# Designing a minibinder for a phage head-tail adapter protein

The target is a phage head-tail adapter protein from Bacillota.

Target sequence: MFRNKVIEIWKKGEKKEGSFGQAVEGKPKLIKTIKVNVQPYFSEEALKDYGFTVDCEKVIFMDVEDINIDTHFIVYRGKKYEIKKIIEWNEYQEVLVHHV

Starting binder: QRVRVRIGLLARPNKKGLVLRIQIFVQTKLGDPLRVELNGREVRSVSELEAAADEIIEEAKRQLPGARRVTVRVYEYVEDDTLYVRVTIEAEL

Here is the predicted structure of the unmutated complex.
């Protein structure tokens, strides 16, 4: 596996209740910068490979990291990507993403 | 500059339940040959790699005795001046 691309793993800001009951998010935090493999990967391929529907445009092949769709996002080449699905294998994980 | 990938020397399978998966990643400049080695011969294009699917399946069965079903899929994408090729070999125990 070629780890020739750089991504940033970010944690989303904590959701807090404002003075008027509205949701307020804190500042997101950079967790790690790692070298990975990134490839174009679209919803049609995901349906063929895994049998589920997901709105994605890239797959990231990385070592297993403690990340979550709800709490983390990815930055790649200066763009923010939402994590759509994480598929964990014993030696690595596939992280399906789409730009925001 | 050019990277040779040997399919006949499969890396350690990744596992999820009863499914084993081997993925082979090749990236090359668009227009360059892939330089993938399969059982002692060079496979230079995605078309040749796809045509070799049965040979890849038989080699995988030799390395994964007891597999019930073996499939091979070849993915090809071009982004910028780079050809991405991924060979996914999946076996069910």
């Amino acid at each position: 596996m070629f780890r020739n691309k750089v991504i940033e793993i970010w944690k989303k800001g904590e959701k807090k209740e404002g003075s008027f009951g509205q949701a307020v998010e804190g500042k997101p935090k950079l967790i790690k910068t790692i070298k990975v493999n990134v490839q174009p990967y679209f919803s049609e391929e995901a349906l063929k490979d895994y049998g589920f529907t997901v709105d994605c445009e890239k797959v990231i092949f990385m070592d297993v990291e403690d990340i979550n769709i709800d709490t983390h996002f990815i930055v790649y080449r200066g763009k923010k990507y939402e994590i759509k699905k994480i598929i964990e294998w014993n030696e690595y994980q596939e992280v399906l993403v789409h730009h925001v | 500059q050019r990277v040779r990938v040997r399919i006949g020397l499969l890396a350690r399978p990744n596992k999820k339940g009863l499914v084993l998966r081997i993925q082979i990643f090749v990236q090359t400049k668009l227009g360059d040959p892939l330089r993938v080695e399969l059982n002692g011969r060079e496979v230079r294009s995605v078309s040749e790699l796809e045509a070799a699917a049965d040979e890849i399946i038989e080699e995988a069965k030799r390395q994964l005795p007891g597999a019930r079903r073996v499939t091979v899929r070849v993915y090809e994408y071009v982004e910028d001046d780079t050809l991405y090729v991924r060979v996914t070999i999946e076996a069910e125990l």

Every structure and effect on binding here is computed, not measured.

## 1. Arg73Ala/Tyr75Val/Glu79Asp

The starting binder has no reliable pose, so these fifth-strand residues have no known partners. Does shortening all three leave predicted binding intact?

No, it impairs it. The variant also lacks a reliable pose, so contacts offer no explanation.

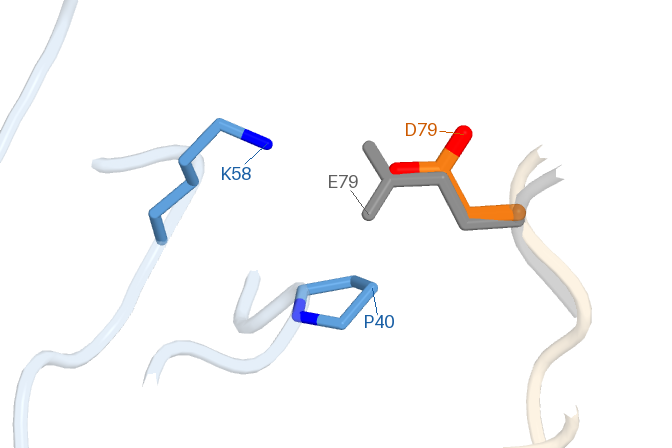
Glu79Asp with target Pro40 and Lys58; close-ups show old side chains in gray, new ones in orange and target residues in blue. Only one of the repeated predictions is pictured each time, with dashes for its possible hydrogen bonds; the description keeps to bonds found in a majority of the models.

## 2. Arg73Ile

What consequence does Arg73Ile alone, trading charge for a branched hydrocarbon, have for binding?

Predicted binding weakens. With neither pose certain, the reason is unclear, and the starting design remains the running best.

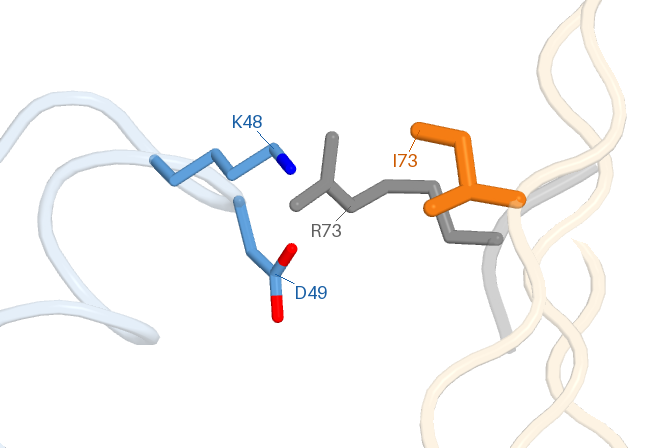
Arg73Ile with target Lys48 and Asp49.

## 3. Asn14Trp/Arg73Ala

Binder Asn14, in a loop, has no established partner either. Is Asn14Trp/Arg73Ala likely to improve, impair or maintain binding?

The prediction is impairment, again without a trustworthy pose. All three variants lacking Arg73 fare worse, though only Arg73Ile isolates that position.

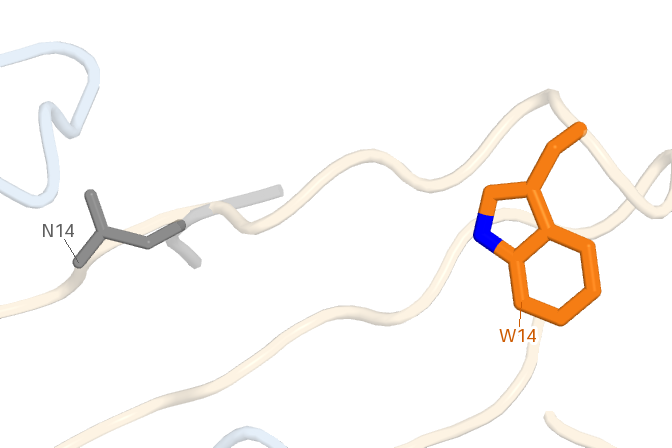
Asn14Trp, with the old binder overlaid on the new pose and no target residue close enough to draw.

## 4. Arg6Ala/Gly8Leu/Asp80Glu

Binder Arg6 and Gly8 lie in the first strand and Asp80 in a loop, all without known contacts. Following these changes, how does the binder compare with the running best?

It is predicted to bind better and becomes the running best. A credible pose emerges, with Ala6 against target Met1 and Phe2, Leu8 against target Tyr92, and Glu80 making no lasting contact. Nonpolar side chains plausibly suit this hydrophobic patch, but no single change can be credited.

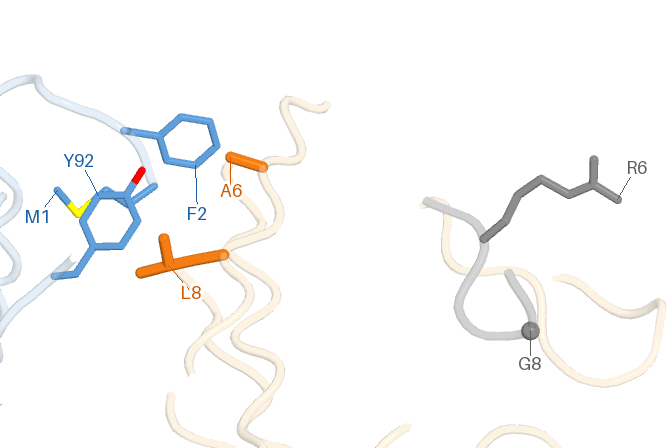
Arg6Ala/Gly8Leu with target Met1, Phe2 and Tyr92, the old binder overlaid on the new pose.

## 5. Glu90Phe

Binder Glu90, in the sixth strand, only grazes target Trp89. If it became phenylalanine, would binding suffer?

Yes, severely in the prediction, and the pose becomes unreliable. Such a faint contact does not explain so large a loss.

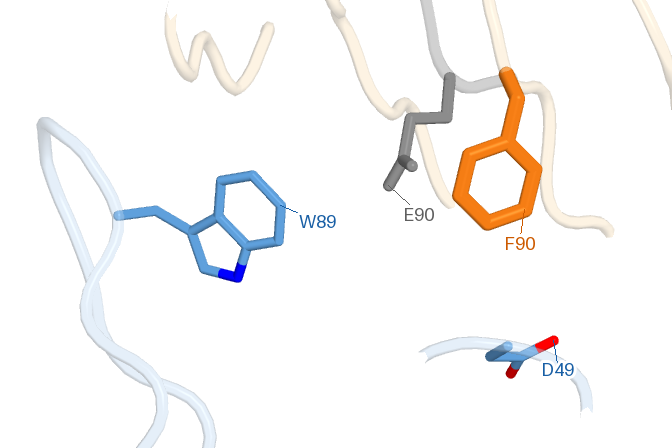
Glu90Phe with target Asp49 and Trp89.

## 6. Arg86Tyr

Binder Arg86, also in the sixth strand, hydrogen-bonds to target Gln39 and rests on target Phe61. Does Arg86Tyr leave binding intact?

No, predicted binding falls sharply and no clear pose remains. A rigid ring probably cannot match arginine's flexible reach to both partners.

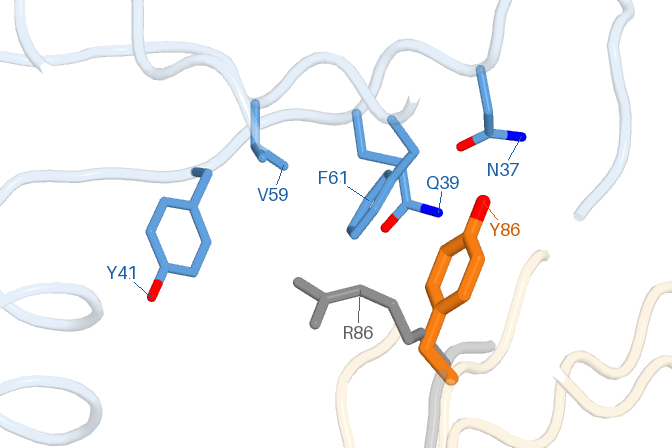
Arg86Tyr overlaid on the earlier pose, with target Asn37, Gln39, Tyr41, Val59 and Phe61.

## 7. Ala11Leu/Arg12Asn/Arg21Met

In the binder's first strand, Ala11 makes backbone hydrogen bonds to target Asn90, and Arg12 lies against target Trp89. Second-strand Arg21 contacts target Trp89, hydrogen-bonds to Tyr50 and forms a salt bridge with Glu94. What do these three changes do to binding?

It is predicted to weaken, with the pose uncertain. Methionine cannot form that salt bridge, a plausible cause, though the other changes may contribute.

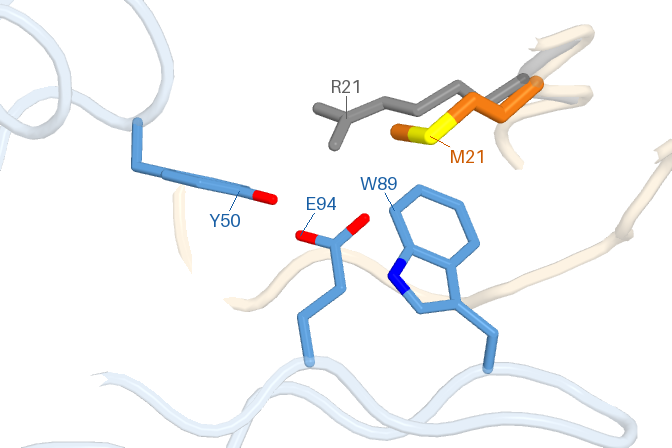
Arg21Met overlaid on the earlier pose, with target Tyr50, Trp89 and Glu94.

## 8. Phe25Gln

Binder Phe25, in the second strand, nestles against target Met1, Phe2 and Phe61. Would glutamine improve, impair or maintain binding?

It is expected to impair it greatly, leaving no dependable pose. A polar amide is probably a poor substitute for a ring in this hydrophobic cluster.

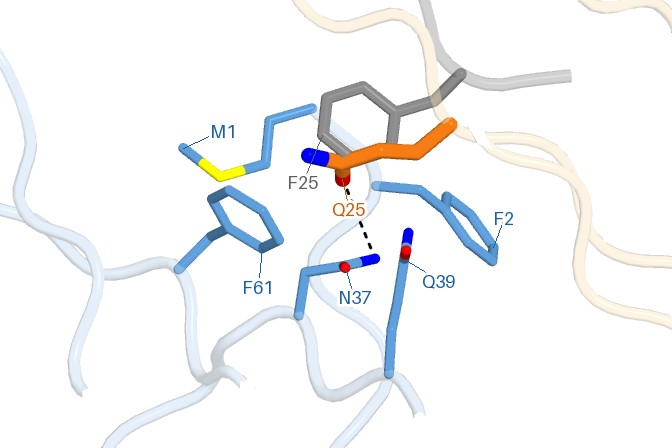
Phe25Gln with target Met1, Phe2, Asn37, Gln39 and Phe61.

## 9. Lys29Ile/Lys61Arg

Neither binder Lys29, in the second strand, nor Lys61, in the helix, touches the target consistently. How does this variant compare with the running best?

It is predicted to bind better, and both changes are carried forward. Neither new residue makes a lasting contact, so the interface does not explain the gain. Isoleucine favors strands and might steady the fold.

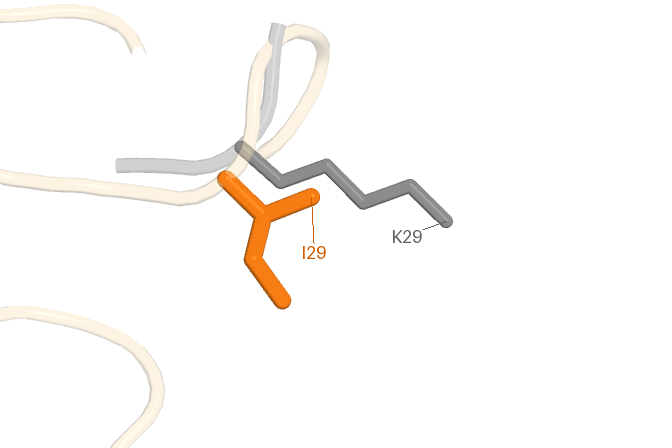
Lys29Ile, with no target residue close enough to draw.

## 10. Ala11Lys/Asn14Thr/Tyr77Gly

Binder Ala11 bonds to target Asn90, while Asn14 has no regular partner. Fifth-strand Tyr77 lies against target Gln39 and Pro40 and hydrogen-bonds to the Val38 backbone. Would binding suffer with these changes?

Yes, according to the prediction. Lys11 keeps the backbone pairing but loses the other bond, Thr14 stays free, and Gly77 only brushes Pro40. Binder Phe25 shifts from target Met1 to Gln39, binder Tyr75 gains packing on target Asp49, and binder Glu79 pairs with target Lys58. These gains may not repay the lost ring.

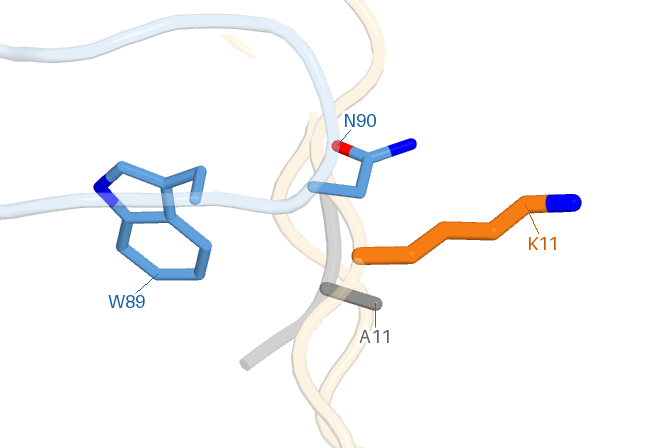
Ala11Lys with target Trp89 and Asn90.

## 11. Leu8Arg/Tyr77Phe

Binder Leu8 now touches target Met1 and Tyr92, and binder Tyr77 still bonds to target Val38. Does this pair of changes leave binding intact?

No, modelled binding is far weaker and the pose doubtful. Arginine brings charge to a hydrophobic patch, and phenylalanine lacks tyrosine's hydrogen-bonding hydroxyl; either could be responsible.

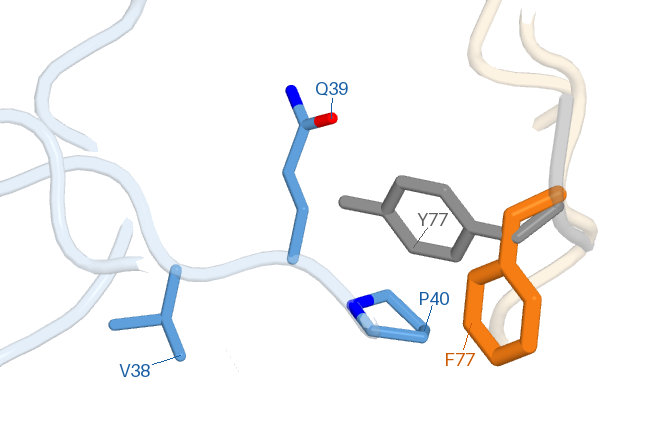
Tyr77Phe overlaid on the earlier pose, with target Val38, Gln39 and Pro40.

## 12. Arg12Ile/Gln23Ser/Phe25Tyr

Binder Arg12 leans on target Trp89, second-strand Gln23 hydrogen-bonds to target Glu94, and binder Phe25 fills the hydrophobic cluster. What consequence do these changes have?

Predicted binding becomes much weaker, with no settled pose. Serine may be too short to reach Glu94, and tyrosine's hydroxyl may disturb the cluster, but the three effects cannot be separated.

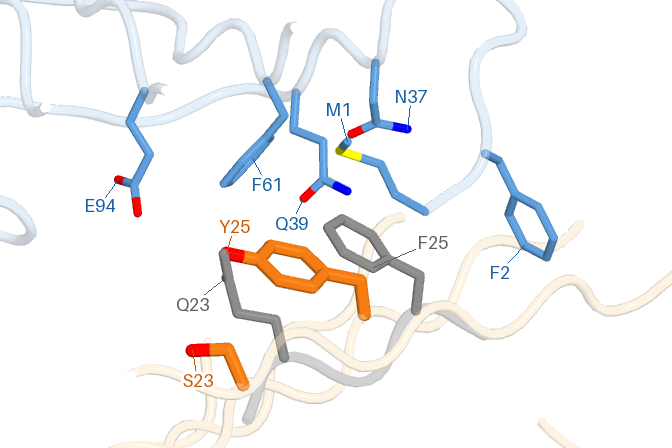
Gln23Ser/Phe25Tyr with target Met1, Phe2, Asn37, Gln39, Phe61 and Glu94.

## 13. Val19Ile

Binder Val19, in the second strand, sits against target Trp89. Is one extra carbon likely to improve, impair or maintain binding?

The prediction says impair. Ile19 still touches Trp89, so the contacts give no reason, though space may be tight.

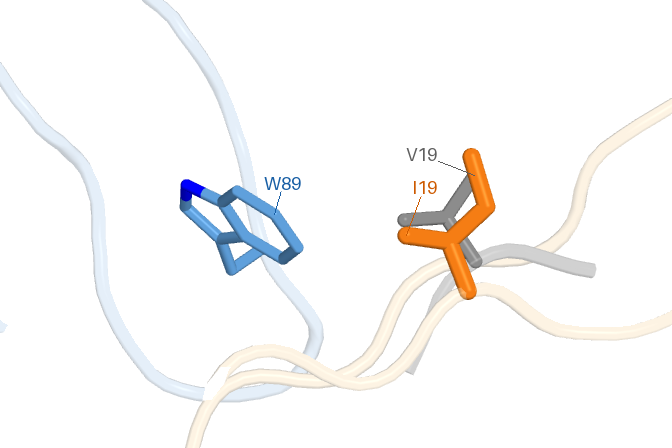
Val19Ile with target Trp89.

## 14. Tyr75Thr

Binder Tyr75, in the fifth strand, lies against target Tyr41 and Glu45 and hydrogen-bonds to Asp49. With threonine here, how does the binder compare with the running best?

It is predicted to bind far worse. Thr75 only skims Glu45, apparently too short to reach the other partners. Binder Tyr77 loses its bond to target Val38, binder Arg86 gives up target Phe61 and pairs with Glu45, and binder Phe25 gains target Gln39. The large ring may help position its neighbors.

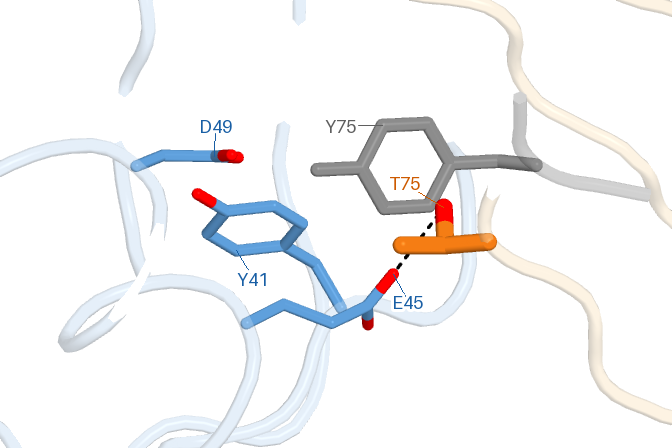
Tyr75Thr with target Tyr41, Glu45 and Asp49.

## 15. Arg21Glu/Arg73Gln

Binder Arg21 contacts target Tyr50 and Trp89 and pairs with Glu94. Binder Arg73 pairs with target Asp49 while lying against the like-charged Lys48. Would binding suffer with these changes?

Yes, the predicted loss is large and the pose unreliable. Neither replacement can keep its salt bridge, and Glu21 would probably repel Glu94, though the blame cannot be divided.

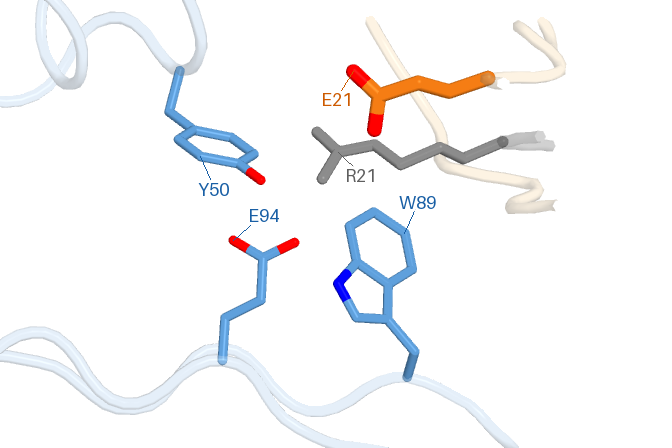
Arg21Glu with target Tyr50, Trp89 and Glu94.

## 16. Leu10Gly

Binder Leu10, in the first strand, presses against target Trp89 and Tyr92. Does Leu10Gly leave binding intact?

Yes, and it improves predicted binding, so the change is kept. Gly10 only lightly touches target Trp89, Asn90 and Tyr92, while binder Phe25 gains contact with target Asn37. Removing bulk may let the strand settle beside the Asn90 loop, although the contacts do not establish this.

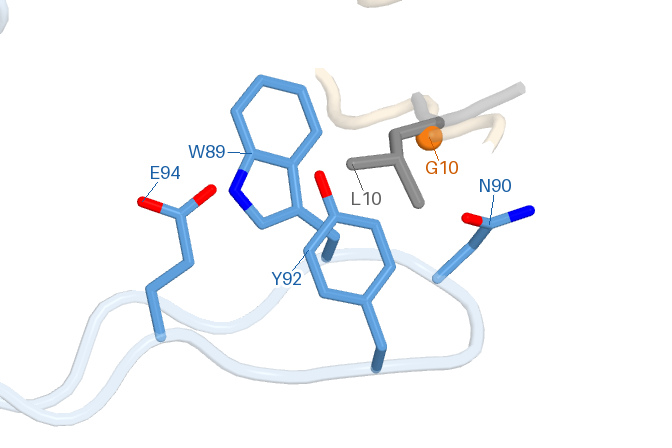
Leu10Gly with target Trp89, Asn90, Tyr92 and Glu94.

## What does this target want from a binder?

The best design carries Arg6Ala/Gly8Leu/Leu10Gly/Lys29Ile/Lys61Arg/Asp80Glu. It has a confidently modelled interface and is predicted to bind far better than the start.

Final binder: QRVRVAILLGARPNKKGLVLRIQIFVQTILGDPLRVELNGREVRSVSELEAAADEIIEEARRQLPGARRVTVRVYEYVEEDTLYVRVTIEAEL

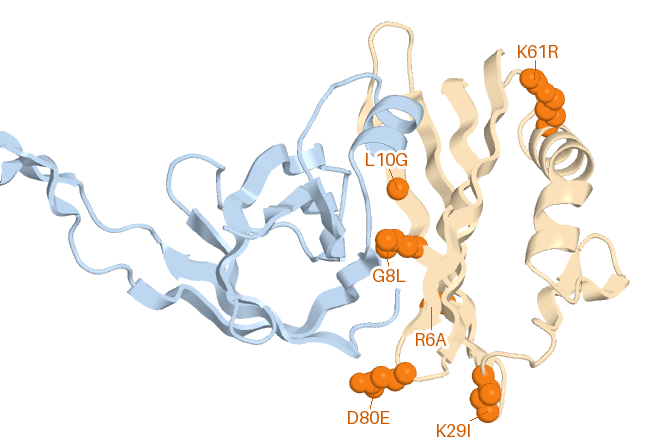
The final complex, with the target pale blue, the binder pale orange and side chains that differ from the start as orange spheres.

The predictions favor nonpolar side chains at binder positions 6, 8 and 25, covering target Met1, Phe2, Phe61 and Tyr92. Around target Trp89 and Asn90, they favor glycine at binder position 10, valine at 19 and backbone pairing through Ala11.

Long polar side chains appear to suit the remaining surface. Binder Arg21 and Gln23 meet target Glu94, binder Arg73 meets target Asp49, and binder Arg86 meets target Gln39. Binder Tyr75 supplies a ring against target Tyr41 and Glu45, and binder Tyr77 another against target Gln39 and Pro40. Support for positions 6, 8, 11, 21, 23 and 77 comes only from combined changes.

The predictions argue against polar groups in the hydrophobic patch, removing the arginine salt bridges, shrinking the two tyrosines, and putting tyrosine at binder position 86 or phenylalanine at 90.